Biochemist: The target is a bacterial PqqD family protein: MAERTQPNKICRPREDLGIERIEDDLLILDKRNQKVHQLNTTASVIWANIIAGQETDGIVREIVETFDISPEVASQDVTRIVDEFCALGLLENPAEHSNH

The starting nanobody is: QVQLQESGGGLVQAGGSLRLSCAASGSSISDNAVGWYRQAPGKEREFVAGIFWNGRTNYADSVKGRFTISRDNAKNTVYLQMNSLKPEDTAVYYCAVDLYGAVGTLNLTDDGVDYWGQGTQVTVSS

In silico complex, binder last:
């Protein structure tokens, strides 16, 4: 029986975004929705890890180390910020990228 | 929450200048993106200028080189300096803030804006 790895959370980054780095922050140009977003330092780290294909646990570990906070707080922050990305339409449903 | 109050509008001759203020109360907006929009009679509200927490700015093409957005976080206020004013700049000017915590957003249309001020009238006569 083939072993399946769990994908990133329920959303994946859209491919049609412009990304620019300005010091420690990322700027995202969303031409489709005519919006410009600037991510704070925490959100920028999380976004970069999502782009790199990191799993949720790996992202949480990096946030713990980078910001010296508890894993429970880091997990809550990662969840909240990923939810912000989804609400802003920066991530798309993983089911559309899934090979079933 | 946050309340936004625009001021500084008025009647001015073409070629003149005005400085608009957007004072926020109830919460600090130093970590938020703030935008200025305008609506002329019979037209849709349009983006004019925006500023992010690190000072990065965006301008509509129609105002580039004439308008300057800035912020003073100690006063919890965003400004729009409007120079070389034209009759086409006549509108009600609104400030708006995005309230997401980790992401600052400037909406380049009026769709999706969370909070608006009440507006200040700018009238540019020929």
């Amino acid at each position: 029986m083939a072993e399946r790895t769990q994908p990133n959370k329920i959303c994946r980054p859209r491919e049609d975004l412009g990304i620019e780095r300005i010091e420690d922050d990322l700027l995202i140009l969303d031409k489709r929705n005519q919006k410009v977003h600037q991510l704070n330092t925490t959100a920028s780290v999380i976004w970069a890890n999502i782009i790199a294909g990191q799993e949720t646990d790996g992202i949480v570990r990096e946030i713990v180390e980078t910001f010296d906070i508890s894993p429970e707080v880091a997990s809550q922050d990662v969840t909240r910020i990923v939810d912000e990305f989804c609400a802003l339409g920066l991530l798309e449903n993983p089911a559309e990228h899934s090979n079933h | 929450q946050v309340q936004l109050q625009e001021s500084g509008g008025g009647l001015v001759q073409a070629g003149g200048s005005l400085r608009l203020s957007c004072a926020a109360s109830g919460s600090s907006i130093s970590d938020n993106a703030v935008g200025w929009y305008r609506q002329a009679p019979g037209k849709e509200r349009e983006f004019v200028a925006g500023i992010f927490w690190n000072g990065r700015t965006n301008y509509a093409d129609s105002v580039k080189g004439r308008f300057t957005i800035s912020r003073d976080n100690a006063k919890n206020t965003v400004y729009l300096q409007m120079n070389s004013l034209k009759p086409e700049d006549t509108a009600v000017y609104y400030c708006a803030v995005d309230l997401y915590g980790a992401v600052g957003t400037l909406n380049l249309t009026d769709d999706g804006v969370d909070y608006w001020g009440q507006g200040t009238q700018v009238t540019v006569s020929s």

Structural biologist: Every structure and binding effect here is computed, not measured.

Biochemist: Numbering each chain sequentially, the first step makes Y100->T and L106->D in the nanobody's CDR3. What happens?

Structural biologist: The pair is predicted to bind far worse. In the parent sequence, Y100 rests against target E84 and L88, while L106 forms a backbone hydrogen bond with target V36. The variant has no reliable placement and is dropped. Charge beside a paired strand may be costly, but the two effects cannot be separated.

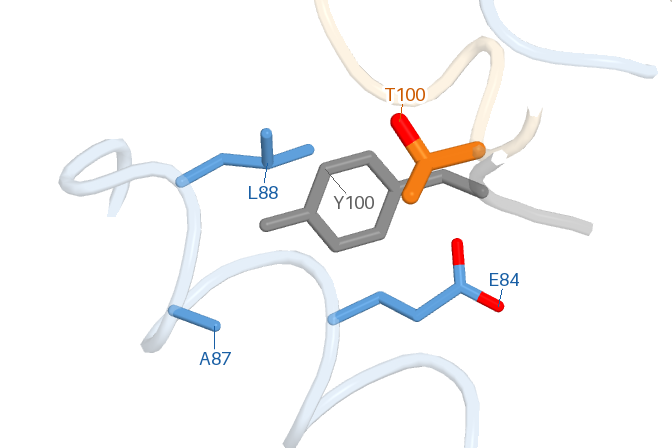
Y100->T is overlaid on the parent pose near target E84, A87 and L88, with the old side chain gray, the new one orange and target residues blue. Only one of the repeated predictions is pictured each time, with dashes for its possible hydrogen bonds; the text goes by what most predictions agree on, which may be fewer bonds.

Biochemist: What about V103->I, also in CDR3?

Structural biologist: Predicted affinity decreases. V103 sits among target H37, L39, F85 and L88, a largely hydrophobic patch where strand meets helix. Isoleucine keeps these neighbors and adds target E84, so lost contacts are not the explanation. Valine stays.

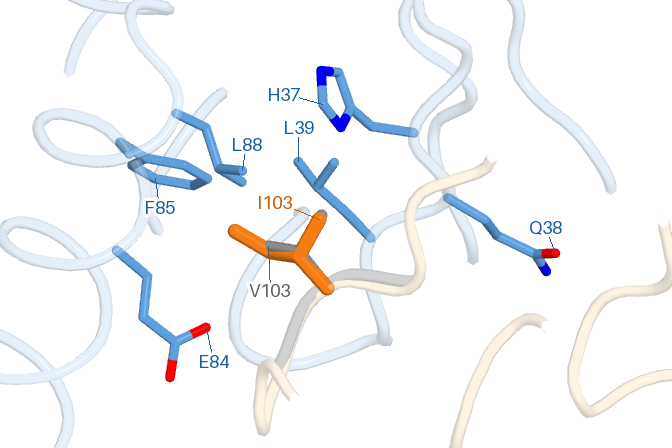
V103->I is shown with target H37, L39, E84, F85 and L88.

Biochemist: How do W53->S and R56->Y fare in CDR2?

Structural biologist: Together they are predicted to strengthen binding. W53 lies across target Q38, L39 and N40, whereas serine hydrogen bonds to Q38. R56 forms a salt bridge with target E20 and touches I22 and L27; tyrosine retains only I22. Binder N54 also gains a hydrogen bond to target D25. The new polar contacts may outweigh the losses, though neither substitution earns the credit alone. Both enter the parent sequence.

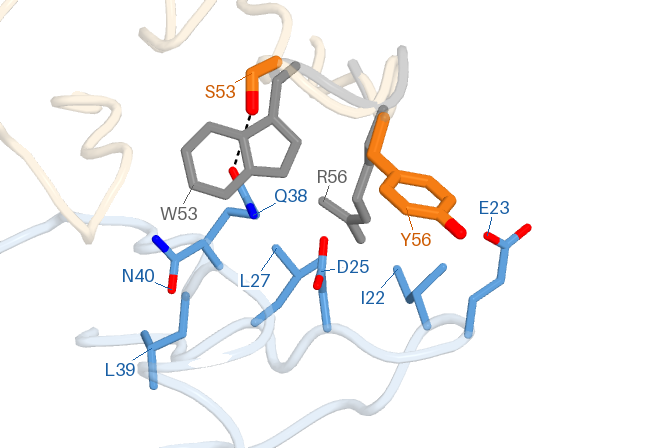
W53->S and R56->Y are shown with target I22, D25, L27, Q38 and N40.

Biochemist: What does V103->I do in this background?

Structural biologist: It is again predicted to bind worse and is not kept. Isoleucine still meets target H37, F85 and L88, but loses L39 and touches E84 without valine's backbone hydrogen bond. Its extra carbon may make the loop sit less comfortably.

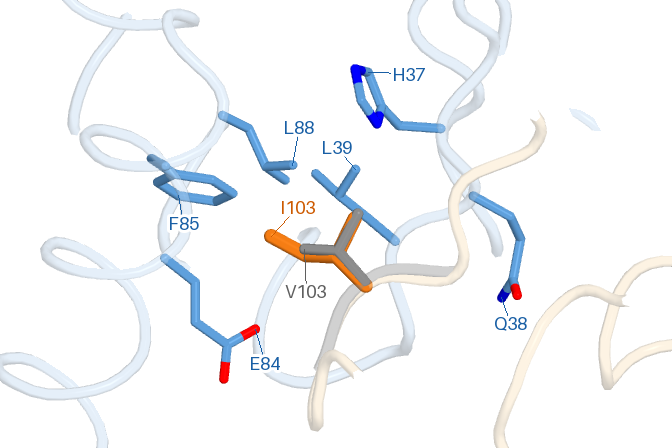
V103->I appears among target H37, L39, E84, F85 and L88.

Biochemist: And T105->I in CDR3?

Structural biologist: The predicted effect is strongly negative. T105 lies against target K35 and H37 and hydrogen bonds to that histidine. With isoleucine, no dependable complex emerges. Both side chains are beta-branched, which suggests that threonine's hydroxyl or smaller size matters. It stays.

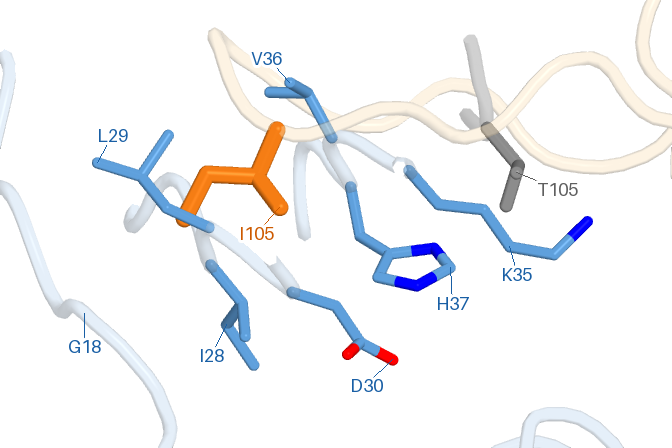
T105->I is overlaid on the parent pose beside target K35, V36 and H37.

Biochemist: What comes of F52->W in CDR2?

Structural biologist: It is predicted to bind much more weakly. F52 covers target L27, V36 and Q38 on the strand surface, and the tryptophan variant cannot be placed with confidence. The larger ring may not fit, and phenylalanine remains.

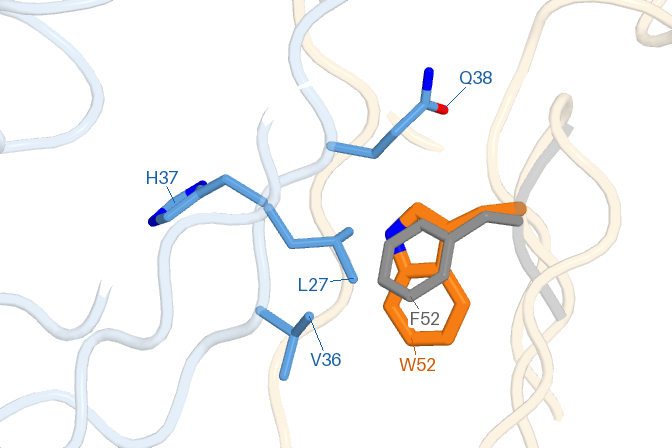
F52->W is shown with target L27, V36, H37 and Q38.

Biochemist: The next step pairs N54->G with Y56->H in CDR2. The result?

Structural biologist: Predicted affinity decreases, so neither is kept. Glycine gives up N54's hydrogen bond to target D25 and only grazes its neighbor, target Q38, which also loses its bond to binder S53. Histidine keeps target I22 and adds L27, and binder F52 gains target H37. That added packing apparently cannot make up for the polar losses.

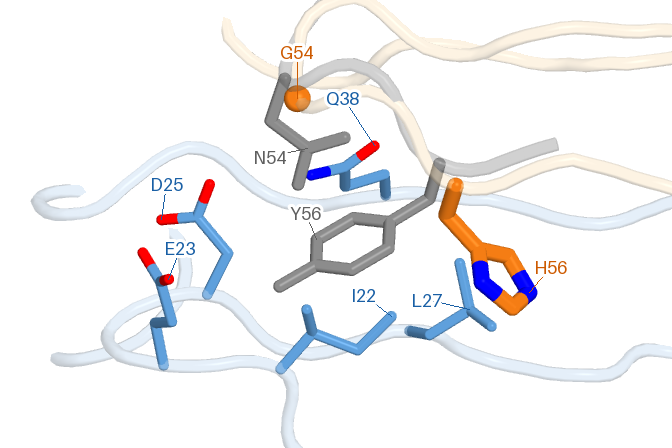
N54->G and Y56->H are shown with target I22, D25, L27 and Q38.

Biochemist: How about A102->N in CDR3?

Structural biologist: Predicted affinity is essentially unchanged. Like alanine, asparagine touches target I81 and uses its backbone to hydrogen bond with target N40 and E84. It adds packing against N40, while binder N54 loses its bond to target D25, perhaps an even trade. The parent sequence keeps alanine.

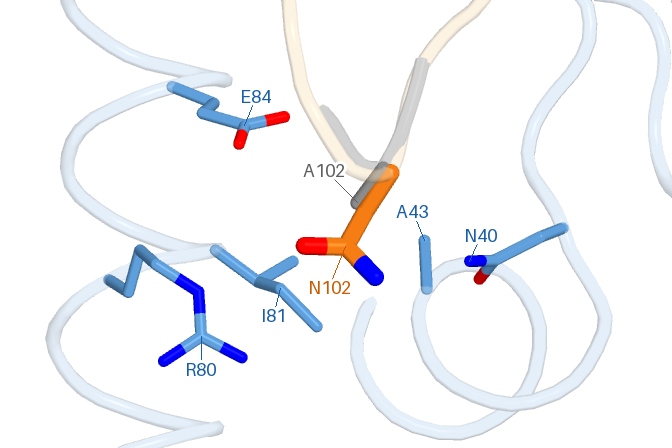
A102->N appears beside target N40, A43, I81 and E84.

Biochemist: What do L106->F and L108->D do, further along CDR3?

Structural biologist: They are predicted to weaken binding greatly and are discarded. The leucines pair their backbones with target V36 and Q34, respectively, and L108 also nestles against both. The variant has no convincing binding mode. Aspartate may suit that partly nonpolar surface poorly, but phenylalanine's bulk could also contribute.

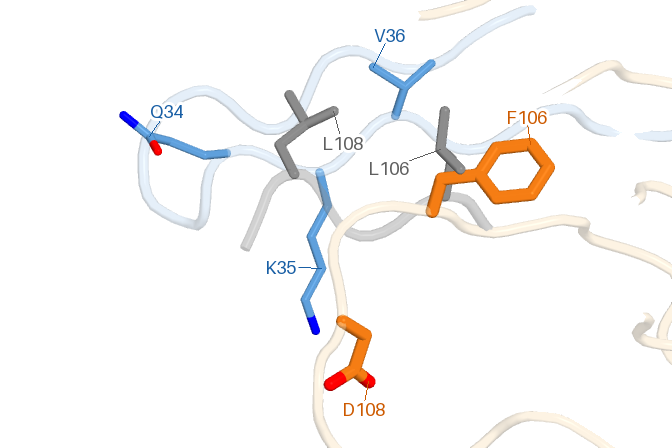
L106->F and L108->D are shown along target Q34, K35 and V36.

Biochemist: And A102->V?

Structural biologist: It is predicted to bind far worse, so alanine stays. Valine preserves the backbone bonds to target N40 and E84 and the contact with I81, leaving the drop unexplained by contacts. Since asparagine is tolerated, branching close to the backbone is a likelier cause than size alone.

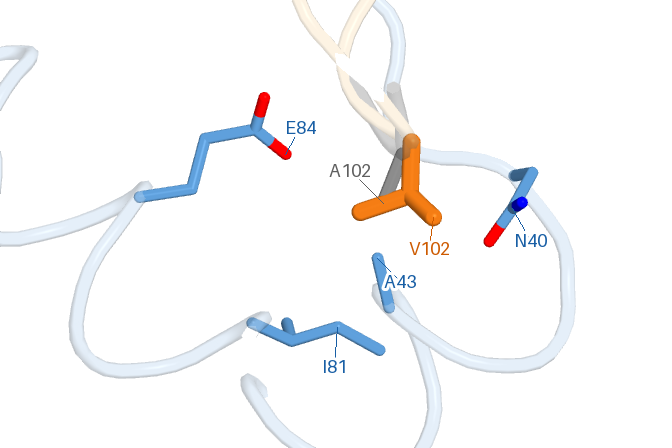
A102->V is shown with target N40, A43, I81 and E84.

Biochemist: What follows from Y100->R with L108->G?

Structural biologist: Predicted affinity decreases sharply, and the pair is dropped. In the parent sequence, Y100 touches target L88, and L108 covers target Q34 and V36. The variant's placement is uncertain. Glycine removes a hydrophobic side chain and may loosen the strand pairing, although arginine's share is unknown.

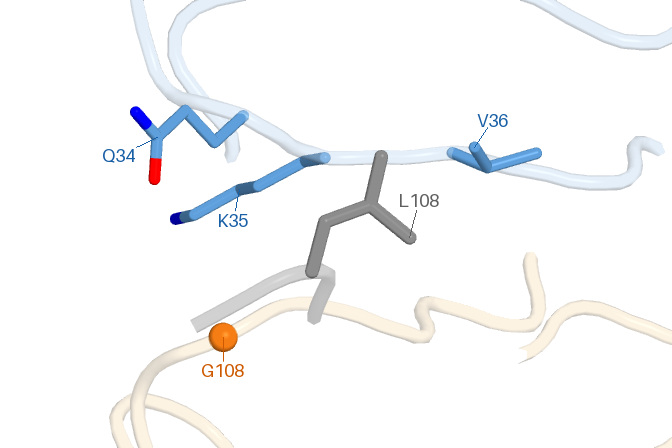
L108->G appears beside target Q34, K35 and V36.

Biochemist: How does T105->L compare with the parent sequence?

Structural biologist: It is predicted to bind much more weakly and is set aside. Leucine cannot reproduce threonine's side-chain hydrogen bond to target H37, and no trustworthy arrangement results. This again suggests that a small polar residue suits the site beside target K35 and H37.

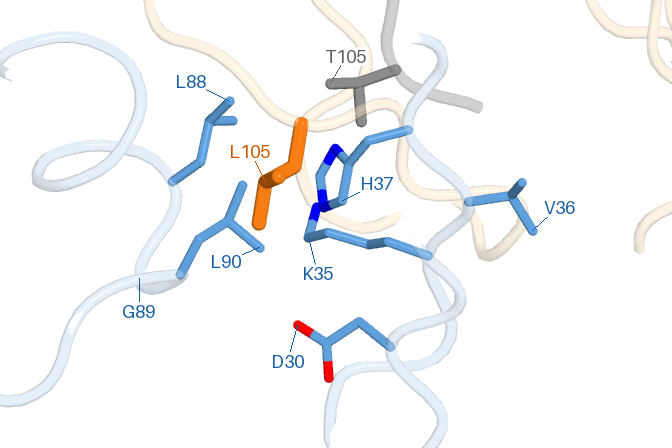
T105->L is overlaid on the parent pose near target K35, H37 and L88.

Biochemist: What about F52->Q?

Structural biologist: The predicted effect is negative. Glutamine retains target Q38 and hydrogen bonds to the backbone of V36, but loses the ring's packing against target L27 and V36. Hydrophobic cover of the appropriate size seems more valuable, and F52 stays.

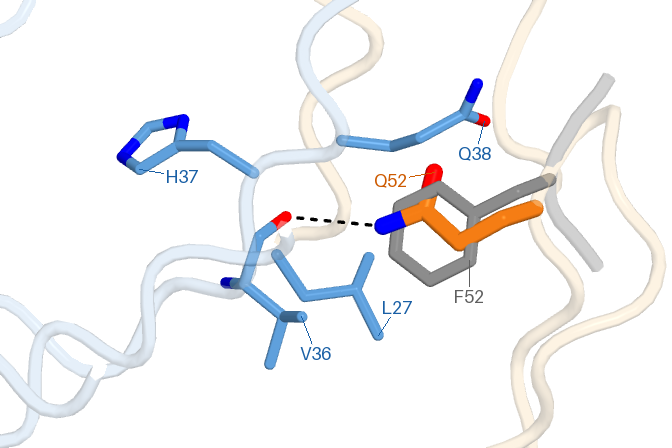
F52->Q is shown with target L27, V36, H37 and Q38.

Biochemist: And S53->I in CDR2 with G101->R in CDR3?

Structural biologist: This step is predicted to weaken binding and is not adopted. Isoleucine lies against target Q38 and bonds to it through backbone, but lacks serine's hydroxyl. Arginine preserves glycine's backbone bond to target E84 without adding a salt bridge. Losing either the hydroxyl or glycine's flexibility could be responsible.

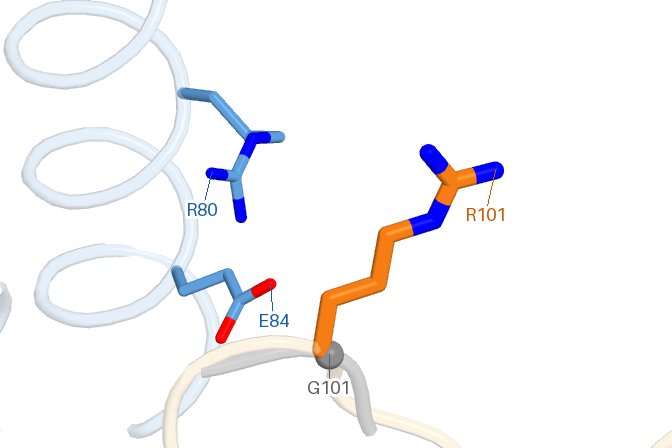
G101->R appears near target R80 and E84.

Biochemist: What happens with Y56->R and T105->Y?

Structural biologist: The variant is predicted to bind far worse and is dropped. Y56 meets target I22 and T105 meets target K35 and H37, but their replacements cannot be reliably located. Arginine is accommodated in the starting design, so I suspect position 105, though this step does not isolate it.

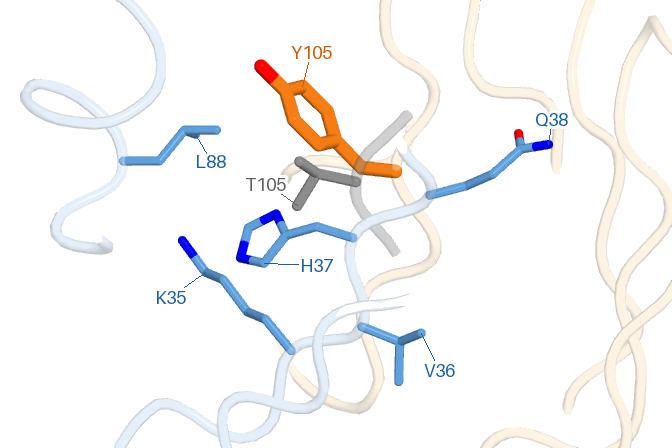
T105->Y is shown with target K35, H37, Q38 and L88.

Biochemist: What does Y100->G do?

Structural biologist: It is predicted to bind more tightly and joins the parent sequence. Tyrosine leans on target L88, whereas glycine only brushes target E84, so contacts do not explain the gain. Glycine may let the following binder residues settle more easily against the helix.

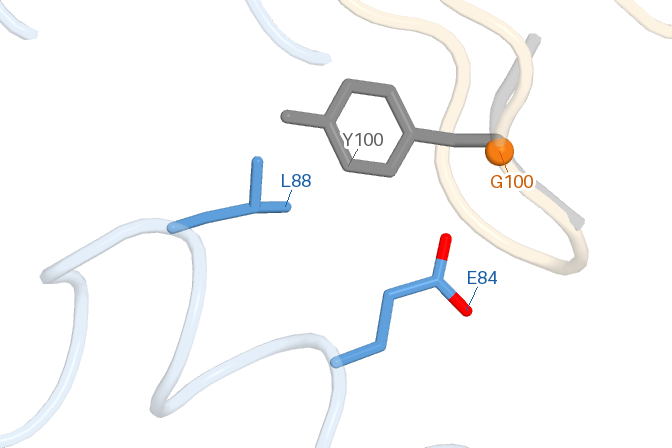
Y100->G appears beside target E84 and L88.

Biochemist: And N58->L in CDR2 together with V103->I?

Structural biologist: Predicted affinity stays about the same, and neither is retained. N58 has no consistent partner, while leucine reaches target V36. Isoleucine keeps valine's packing partners, but binder positions 101, 102 and 103 lose their backbone bonds to target E84. The leucine contact may offset that cost.

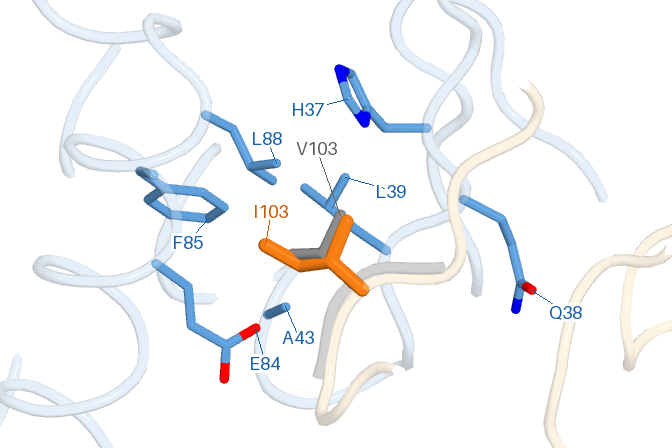
V103->I is shown among target H37, L39, E84, F85 and L88.

Biochemist: Which design comes out best overall?

Structural biologist: The one carrying W53->S, R56->Y and Y100->G, which is predicted to bind far better than the start, with a confidently modelled interface: QVQLQESGGGLVQAGGSLRLSCAASGSSISDNAVGWYRQAPGKEREFVAGIFSNGYTNYADSVKGRFTISRDNAKNTVYLQMNSLKPEDTAVYYCAVDLGGAVGTLNLTDDGVDYWGQGTQVTVSS

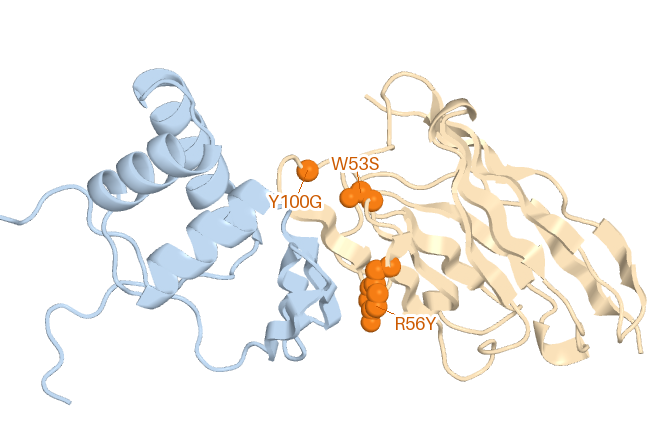
The whole complex shows the target in pale blue and the binder in pale orange, with side chains that differ from the start as orange spheres.

Biochemist: What does this target want from a binder?

Structural biologist: The predictions favor a CDR3 whose backbone, at A102, G104, L106 and L108, pairs with target N40, Q38, V36 and Q34, while the backbone of binder residues 101 to 103 bonds to target E84. They favor glycine at 100, alanine or asparagine at 102, valine at 103 in the hydrophobic patch, and threonine at 105 to bond with target H37. In CDR2, they favor F52 over target L27 and V36, and a small polar S53 beside target Q38, together with N54 and Y56, the latter now resting on target L27.

They argue against larger nonpolar residues at binder position 105, valine at 102, isoleucine alone at 103, and tryptophan or glutamine at 52. Replacing the leucines at 106 and 108 also looks risky, although that evidence comes only from paired substitutions.